Antibody mutations at a charged loop of an Nlp-family transcriptional regulator

An arginine stood out in the site on this target, an Nlp-family transcriptional regulator from Rhodospirillales. It lay in a loop, directly before an aspartate, and both chains of the starting antibody Fv reached it. All structures and effects on binding described here were computed, and are at best reasonable guesses rather than measurements.

The target sequence was: MALANQHPEDVKAAVRKTGITLTALGIRAGIPGATVRKCLYTPCPKGNRVVADYLGLDLFALWPEWYDRDGNRLSSRSRKTSAARSAGHRQKAAAA

The starting Fv, numbered sequentially along each chain, was: VH: EVQLVESGGGLVQPGKSLKLSCEASGFTFSNFAMHWVRQAPGRGLESVAYINIDGSTTKYADAVKGRFTVSRDNAKNLLFLQMNILKSEDTAMYYCARQSAGLAYWGQGTMVTVSS VL: DIQMTQSPSSLPASLGDRVTINCQASQDIDGMLNWYQQKPGKAPKLLIYYVDNLNDGVPSRFSGSGSGRDSSFTISSLESEDIGSYYCQQSLLRLYTFGPGTKLEIK

Backbone model:
């Protein structure tokens, strides 16, 4: 089975629905706003953990292509990809 | 290997307090949100409390709001549940669990019995 | 909060049977549905996460399916070690909510 990463725009929207910007989230967490934005497109464990924790989700729930269920960074050989995809960890779940 | 070990359960009278601990090992504790889940004898599972990675966000079941407080000490790898004004309906096995794709890692539980 | 229901509450079955347990949430849970097995005197064990993904070490006779509010859990051929209680759980909203459980018994 394979799961797909949340689209960066869906993650941005989920954060905005809580009433703050990605820059504000960065300030609260002591990391640059650019890091918070960049982590939506490429693996950046520090930024990824900040966003996931803020939304109440695991790294795997947002970025199953980059992280395993334990939050460890996936190597290219262990990456879990396929045509089959689960809808079960979409960002709309976090917005509730 | 991920391990979670609860302690602090016991027999207490209604209206009294008890503090549970959960010691974590085998993973970076400060990277994971944590949960307390309880199970009354012969009954189902009931979530009690949630705490995020730095303790800035907590959530509680309605039945325990205002009486229970979840906290964590990330330097010591400890999760706590302060239980005040205990009632007979709080009698249960209390588990700590780590959040990861649901709750993949659980302790073995500590029993709390509230009886006069 | 999201209420979870589960049926049946008790399920007597014979070895080798195909067993199905159903779970329904009070709202769409976007596939954030997990299944746990609990043996008497033990902590719950995660079997399936996010509807249909087997946890590590879980036998292939276990499977899950579902969408929207409705999910099901199936054991293709019941074995004696499968006796215990089974719980569904939504993991969409904090605080997580469990179904009331299904007690699976060998008759």
């Amino acid at each position: 089975m394979a799961l797909a990463n949340q689209h960066p725009e869906d993650v941005k929207a989920a954060v905005r629905k809580t009433g703050i910007t990605l820059t504000a989230l960065g300030i609260r967490a002591g990391i640059p706003g650019a890091t918070v934005r960049k982590c939506l497109y490429t693996p950046c464990p520090k930024g990824n953990r900040v966003v996931a924790d803020y939304l109440g989700l695991d790294l795997f729930a947002l970025w199953p292509e980059w992280y395993d269920r334990d939050g460890n960074r996936l190597s290219s050989r262990s990456r879990k990809t396929s045509a089959a995809r689960s809808a079960g960890h979409r960002q709309k779940a976090a917005a509730a | 290997e991920v391990q979670l070990v609860e302690s602090g359960g016991g027999l207490v009278q209604p209206g009294k307090s008890l503090k549970l601990s959960c010691e974590a090992s085998g993973f970076t504790f400060s990277n994971f949100a944590m949960h307390w889940v309880r199970q009354a004898p012969g009954r189902g599972l009931e979530s009690v409390a949630y705490i995020n990675i730095d303790g800035s966000t907590t959530k509680y079941a309605d039945a325990v709001k205002g009486r229970f407080t979840v906290s964590r000490d990330n330097a010591k790898n400890l999760l706590f549940l302060q239980m005040n004004i205990l009632k007979s309906e709080d009698t249960a096995m209390y588990y700590c669990a780590r959040q990861s794709a649901g709750l993949a890692y659980w302790g073995q539980g500590t029993m709390v019995t509230v009886s006069s | 909060d999201i209420q979870m229901t589960q049926s049946p509450s008790s399920l007597p079955a014979s070895l080798g049977d195909r067993v199905t347990i159903n779970c329904q949430a009070s709202q769409d849970i976007d596939g954030m549905l997990n299944w746990y097995q609990q043996k008497p005197g033990k902590a719950p064990k995660l079997l399936i996460y996010y509807v249909d993904n087997l946890n590590d070490g879980v036998p292939s006779r276990f499977s899950g399916s579902g969408s929207g509010r409705d999910s099901s859990f199936t054991i293709s051929s019941l074995e004696s070690e499968d006796i215990g209680s089974y719980y569904c759980q939504q993991s969409l909203l904090r605080l997580y909510t469990f179904g009331p459980g299904t007690k699976l018994e060998i008759k």

That arginine, target Arg69, met heavy-chain Ala101 and light-chain Tyr49, Asn55 and Asp56, while its neighbor Asp70 paired with heavy-chain Arg98 and Tyr105. Heavy-chain CDR-H2 lay against the target's helical Asp53, CDR-H3 hydrogen-bonded to target Asp58, and light-chain tyrosines covered target Phe60 and Ala61. Each mutant was built on, and compared with, the best design so far.

Light-chain I29V/D30S, in CDR-L1, was expected to improve binding greatly. Asp30 had packed on target Arg90 and hydrogen-bonded to its backbone, whereas Ser30 only grazed target Lys92. Position 29 had no steady target contact with either side chain. These contacts did not explain the gain, and neither mutation could be credited alone. Both were carried forward.

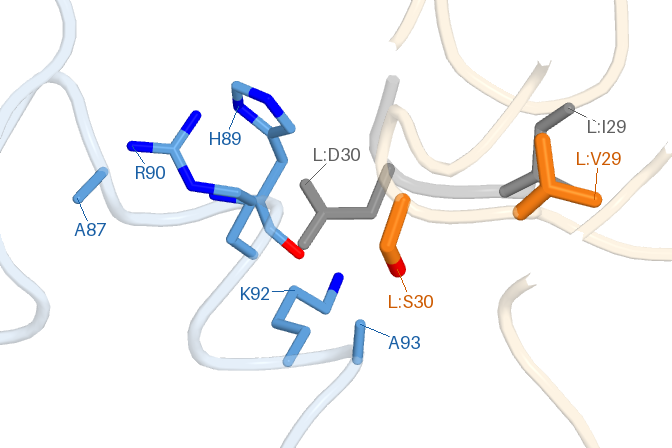
Light-chain I29V/D30S near target Arg90 and Lys92, with old side chains in gray, new ones in orange and target residues in blue. The close-ups each come from a single predicted structure, whose polar contacts are dashed; the text goes by what most predictions agree on, which may be fewer bonds.

In this binder, heavy-chain I53K with light-chain L92W reduced predicted binding. Ile53, in CDR-H2, had packed on target Asp53 and bonded to it through the backbone, but lysine hardly reached it. In CDR-L3, Trp92 replaced a marginal contact with packing on target Gln6, Ala14, Leu57 and Leu62. The pose shifted and heavy-chain Asn52 also lost Asp53, suggesting that the new contacts did not compensate for loosening CDR-H2.

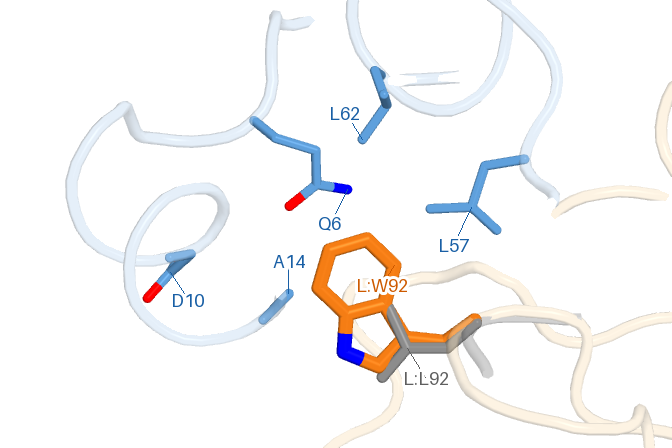
Light-chain L92W with target Gln6, Ala14, Leu57 and Leu62, the old binder laid onto the new pose.

When heavy-chain Y105R and light-chain N55M were modeled together, the complex was destabilized. Tyr105, in CDR-H3, had hydrogen-bonded to target Asp70, which arginine scarcely touched despite its complementary charge. Met55, in CDR-L2, packed on target Arg69 but lacked the hydrogen bond of asparagine, and heavy-chain Ser100 lost its bond to the Arg69 backbone. Well-placed polar groups appeared to matter on this loop.

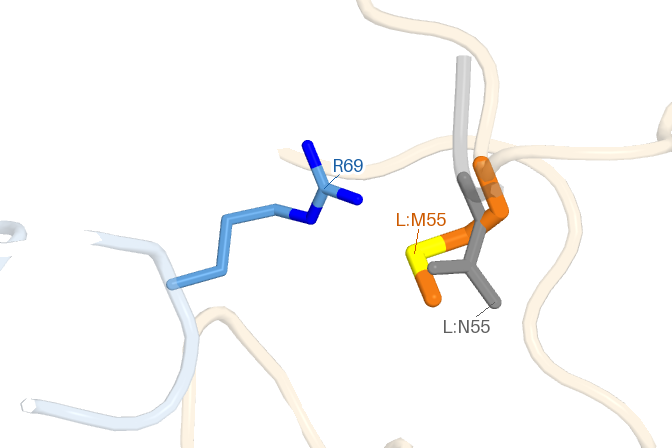
Light-chain N55M beside target Arg69.

Heavy-chain R98E/G102S, in CDR-H3, was expected to weaken binding severely. Arg98 had formed a salt bridge with target Asp70, while Gly102 had no steady contact. The mutant could not be placed reliably on the target. Repulsion between glutamate and Asp70 was a plausible cause, although the serine may have contributed.

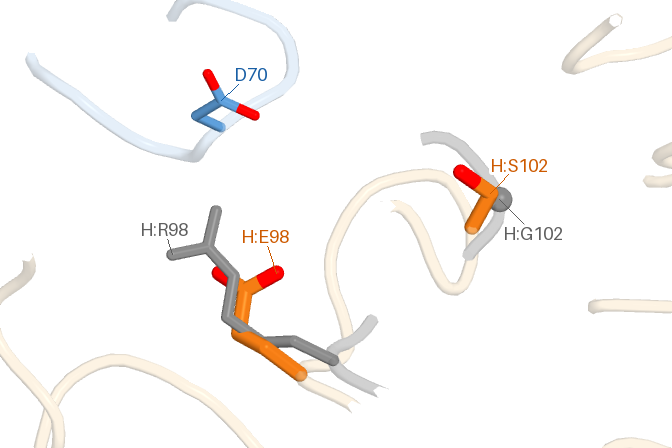
Heavy-chain R98E/G102S with target Asp70.

Heavy-chain Y50L with light-chain D52E lowered the predicted affinity. Heavy-chain Tyr50, in CDR-H2, had brushed target Asp53 and Gly56, and light-chain Asp52, in CDR-L2, had packed on target Met1. Neither replacement kept a steady contact, and either loss could have been responsible.

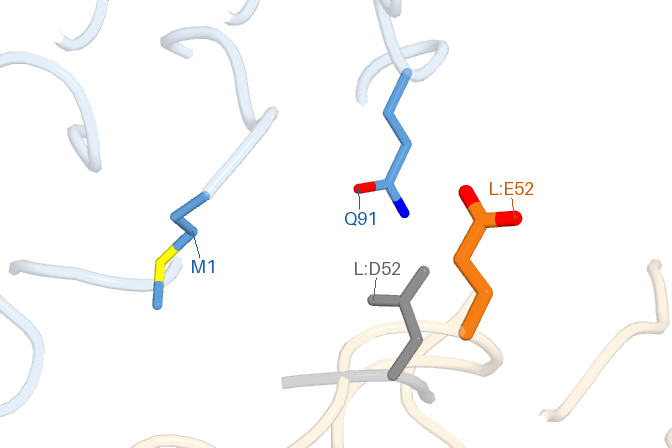
Light-chain D52E with target Met1 and Gln91.

When heavy-chain N31H and light-chain R94P were modeled, the complex was about as stable as before. His31, in CDR-H1, kept the packing on target Arg49 but lost the hydrogen bond. Pro94, in CDR-L3, lay against target Gly56 as arginine had, and light-chain Met32 gained contact with target Ala61. Both positions seemed tolerant, but the pair was not retained.

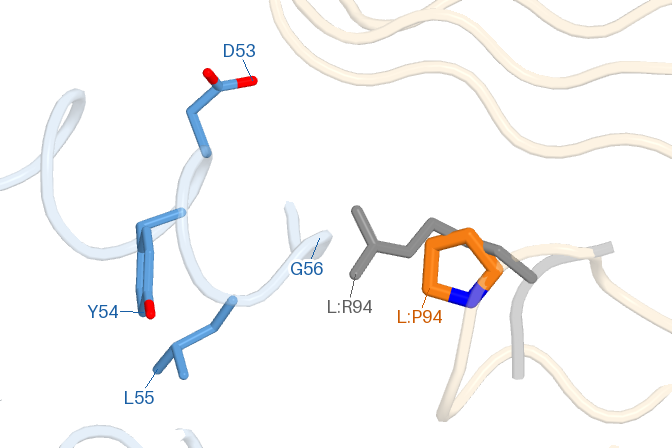
Light-chain R94P beside target Asp53, Tyr54, Leu55 and Gly56.

Light-chain G31D, in CDR-L1, was expected to leave binding essentially as it was. Glycine had made no steady contact, whereas aspartate formed a salt bridge with target Arg90. The pose shifted, adding another between light-chain Asp52 and target Arg85. Such pairings with the target's C-terminal tail may have repaid little beyond the cost of shedding water, and the mutation was left behind.

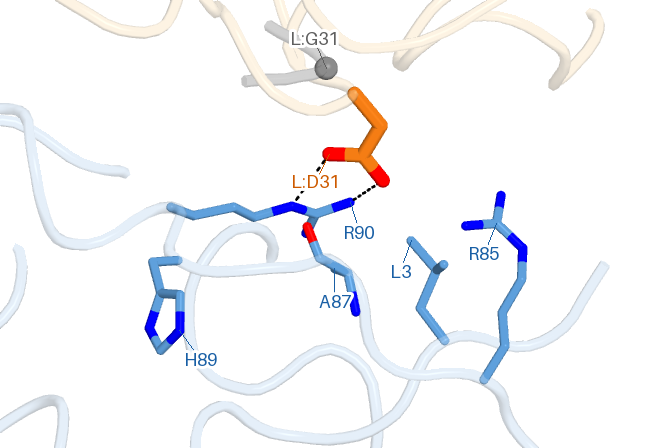
Light-chain G31D with target Arg85, His89 and Arg90.

In this binder, light-chain Y50F boosted predicted binding. This CDR-L2 tyrosine had packed on target Phe60, and phenylalanine kept that contact while also reaching Ala61 and Gln91. A ring without a hydroxyl probably suited the nonpolar surface of Phe60 and Ala61 better, since burying an unpaired polar group is costly. The mutation joined the best design so far.

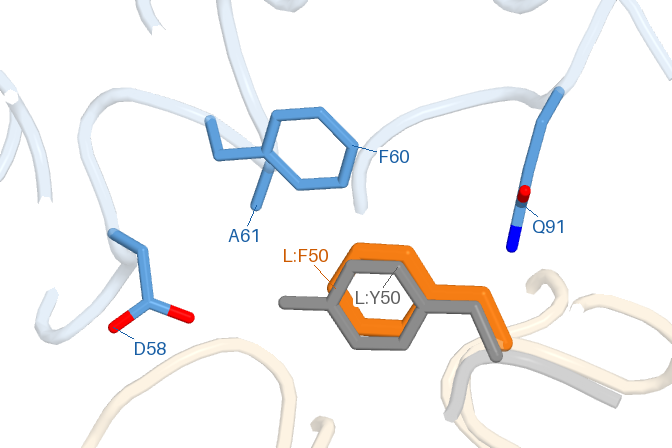
Light-chain Y50F with target Phe60, Ala61 and Gln91.

When light-chain L93P was modeled, the complex was stabilized. Leu93, in CDR-L3, had rested on Ala96 at the target's very end, whereas proline packed on target Leu55, Gly56 and Leu57. Light-chain Phe50 and Leu92 also gave up tail contacts, with Gln91 and Ala94. The rigid, nonpolar ring may have settled the loop against the body of the target. This mutation was also kept.

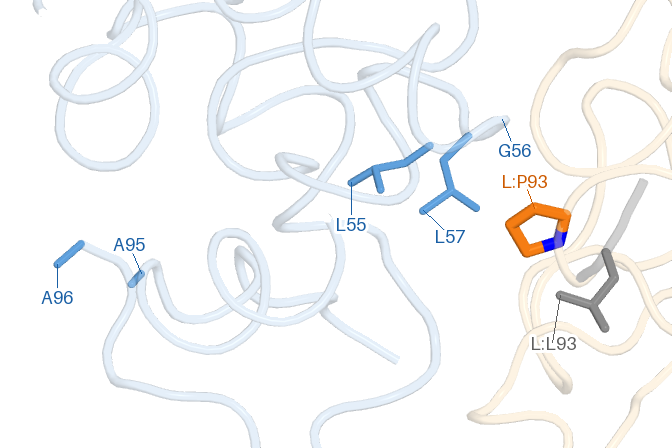
Light-chain L93P with target Leu55, Gly56, Leu57 and Ala96.

Heavy-chain I53V was expected to weaken binding greatly. Both the packing and the backbone hydrogen bond to target Asp53 disappeared, and the antibody adopted a different pose. Valine is only one carbon smaller, so this result, together with the earlier lysine mutant, suggested that CDR-H2 relied on the exact shape of isoleucine.

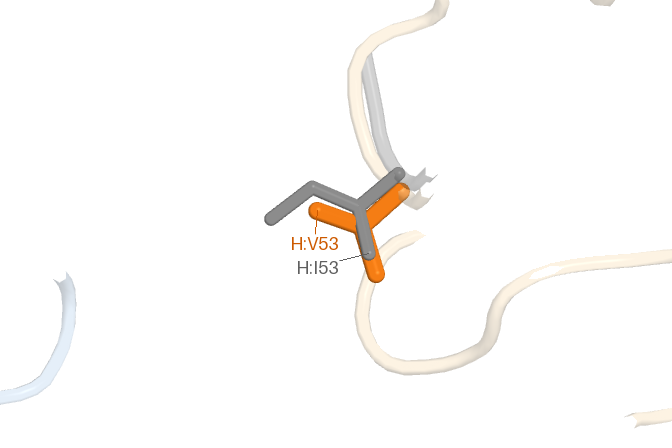
Heavy-chain I53V, with the old binder laid onto the new pose and no target residue close enough to be drawn.

Heavy-chain N31E did not appreciably alter predicted binding. Glutamate preserved the packing of asparagine on target Arg49 and added a salt bridge. As with histidine, the position appeared permissive, perhaps because water competes well for charges at the edge of an interface. Asn31 remained in place.

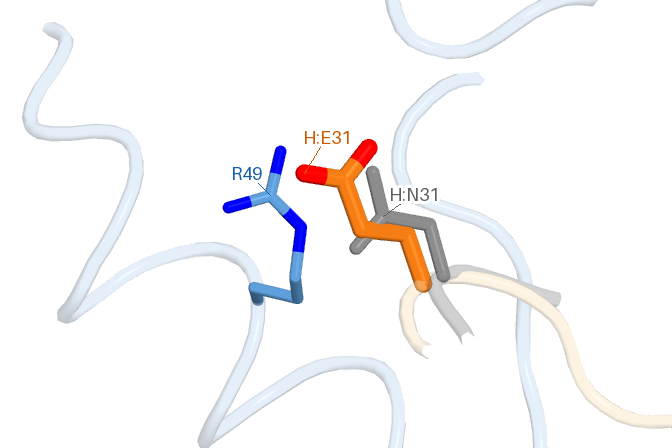
Heavy-chain N31E beside target Arg49.

When heavy-chain N52M was modeled, the complex was strongly destabilized. Asn52, in CDR-H2, had packed on and hydrogen-bonded to target Asp53, and with methionine no dependable pose emerged. The longer side chain cannot donate a hydrogen bond, which presumably left the carboxylate without a needed partner.

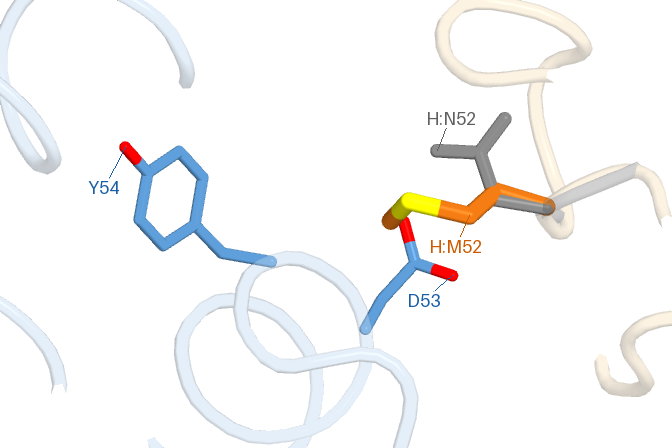
Heavy-chain N52M with target Asp53 and Tyr54, the mutant laid onto the earlier design's pose.

Heavy-chain R98H was expected to weaken binding sharply. The salt bridge with target Asp70 was lost, and histidine made no steady contact in its place. Being shorter and mostly uncharged at neutral pH, it probably lacked both the reach and the charge required. This single mutation isolated the importance of Arg98.

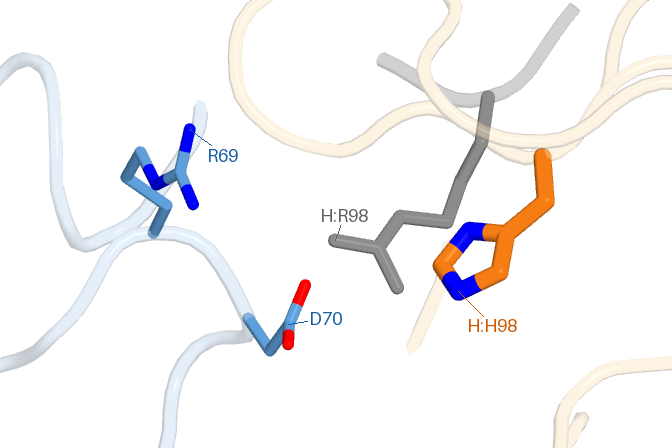
Heavy-chain R98H near target Arg69 and Asp70.

In this binder, heavy-chain R98Y with light-chain D52L greatly reduced predicted binding. Tyr98 offered target Asp70 a hydrogen bond instead of a salt bridge, and Leu52 packed on target Met1, which aspartate had only grazed. Heavy-chain Gln99 and Tyr105 lost their bonds to target Asp58 and Asp70, and light-chain Met32 left target Leu57. A neutral donor seemed a poor substitute for arginine, though the leucine's share was unresolved.

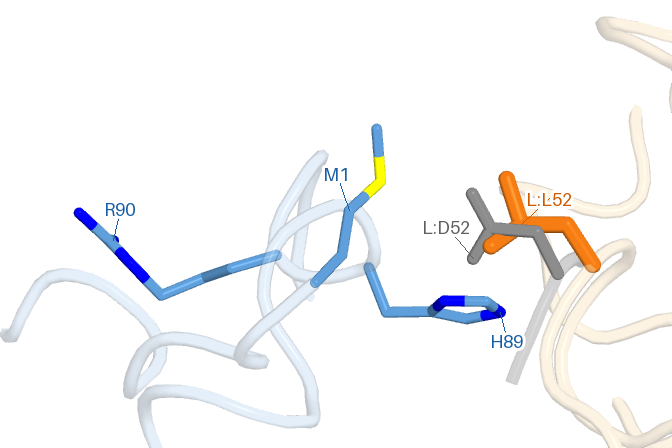
Light-chain D52L with target Met1, His89 and Arg90.

When light-chain N55W was modeled, the complex was markedly destabilized. The hydrogen bond to target Arg69 vanished, tryptophan found no steady contact, and the pose changed. Like methionine, tryptophan is larger than asparagine and has no side-chain oxygen to accept a bond from arginine, which could account for both results.

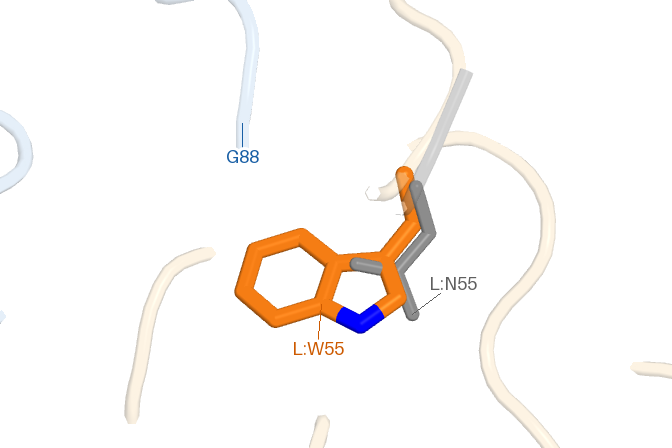
Light-chain N55W with target Gly88, the old binder laid onto the new pose.

Heavy-chain Y50S was expected to weaken binding. Serine lost the faint contacts of tyrosine with target Asp53 and Gly56, and the antibody bound in another pose in the model. Such slight contacts hardly explained the effect, but since the leucine mutant had also fared worse, the ring may have supported the surrounding loops.

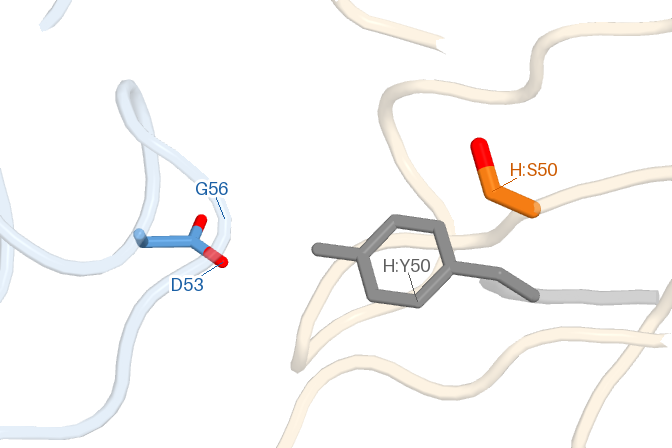
Heavy-chain Y50S near target Asp53 and Gly56.

Heavy-chain S100K/G102L cut predicted binding drastically. Ser100 had hydrogen-bonded to the backbone of target Arg69, and Gly102 had just touched target Asp58. The mutant's position on the target was left uncertain. Bulkier residues may have crowded CDR-H3, and lysine may have been repelled by Arg69, but the two mutations were not separated.

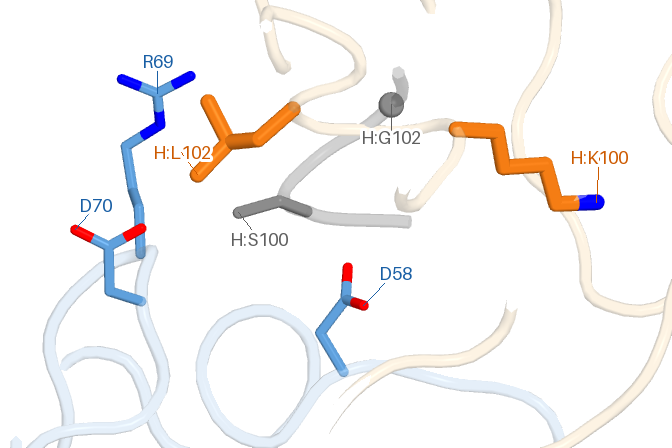
Heavy-chain S100K/G102L with target Asp58, Arg69 and Asp70, the mutant laid onto the earlier design's pose.

When heavy-chain Y105N and light-chain Y49R were modeled, the complex was severely destabilized. Tyr105 had bonded to target Asp70, and the framework residue Tyr49 had packed on target Phe60 and Arg69. No trustworthy pose remained. Asparagine may have been too short for Asp70, while the new arginine would have brought like charge toward Arg69.

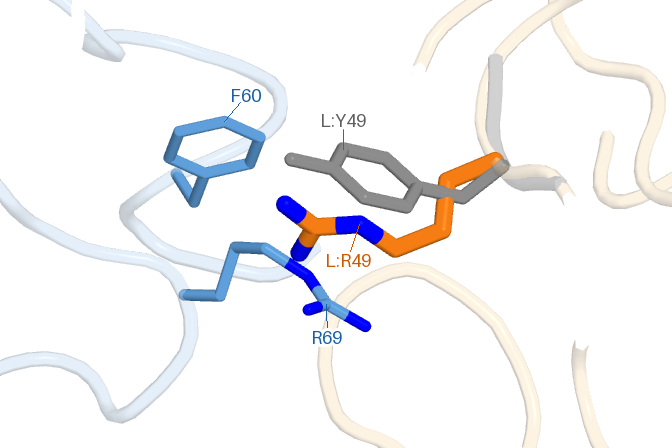
Light-chain Y49R with target Phe60 and Arg69, the mutant laid onto the earlier design's pose.

The best design overall carried light-chain I29V/D30S/Y50F/L93P and an unchanged heavy chain. It was predicted to bind far better than the starting Fv, through a confidently modeled interface.

Its sequence was: VH: EVQLVESGGGLVQPGKSLKLSCEASGFTFSNFAMHWVRQAPGRGLESVAYINIDGSTTKYADAVKGRFTVSRDNAKNLLFLQMNILKSEDTAMYYCARQSAGLAYWGQGTMVTVSS VL: DIQMTQSPSSLPASLGDRVTINCQASQDVSGMLNWYQQKPGKAPKLLIYFVDNLNDGVPSRFSGSGSGRDSSFTISSLESEDIGSYYCQQSLPRLYTFGPGTKLEIK

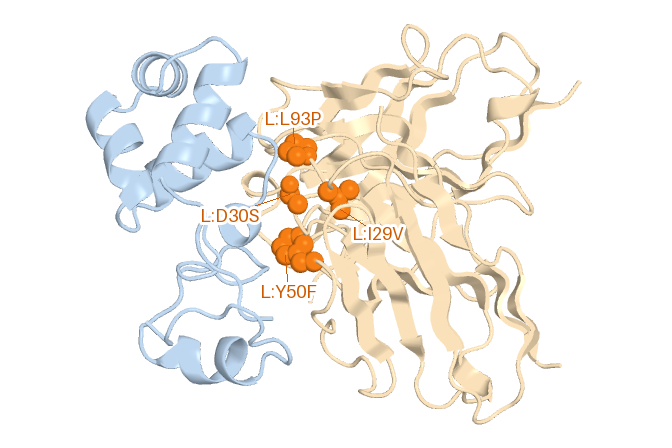
The final complex, with the target in pale blue, the binder in pale orange and side chains that differ from the start as orange spheres.

Taken together, the predictions favored precise polar partners for the target's charged residues. Target Asp70 was best served by the long, positive heavy-chain Arg98, alongside Tyr105. Target Arg69 suited the small acceptor light-chain Asn55 and the ring of light-chain Tyr49, while target Asp53 called for a short donor at heavy-chain Asn52 next to Ile53. Heavy-chain Gln99 and Ala101 bonded to target Asp58, and mutants that enlarged nearby Gly102, always with a second change, fared poorly.

The favored nonpolar contacts were light-chain Phe50 on target Phe60 and Ala61, and light-chain Pro93 on target Leu55 to Leu57, with light-chain Val29 and Ser30 supported only as a pair. Added salt bridges to target Arg49 or the tail brought no predicted benefit. The models argued against replacing heavy-chain Arg98, shrinking heavy-chain Tyr50 or Ile53, and exchanging either of the asparagines at target Asp53 and Arg69 for a larger hydrophobic side chain.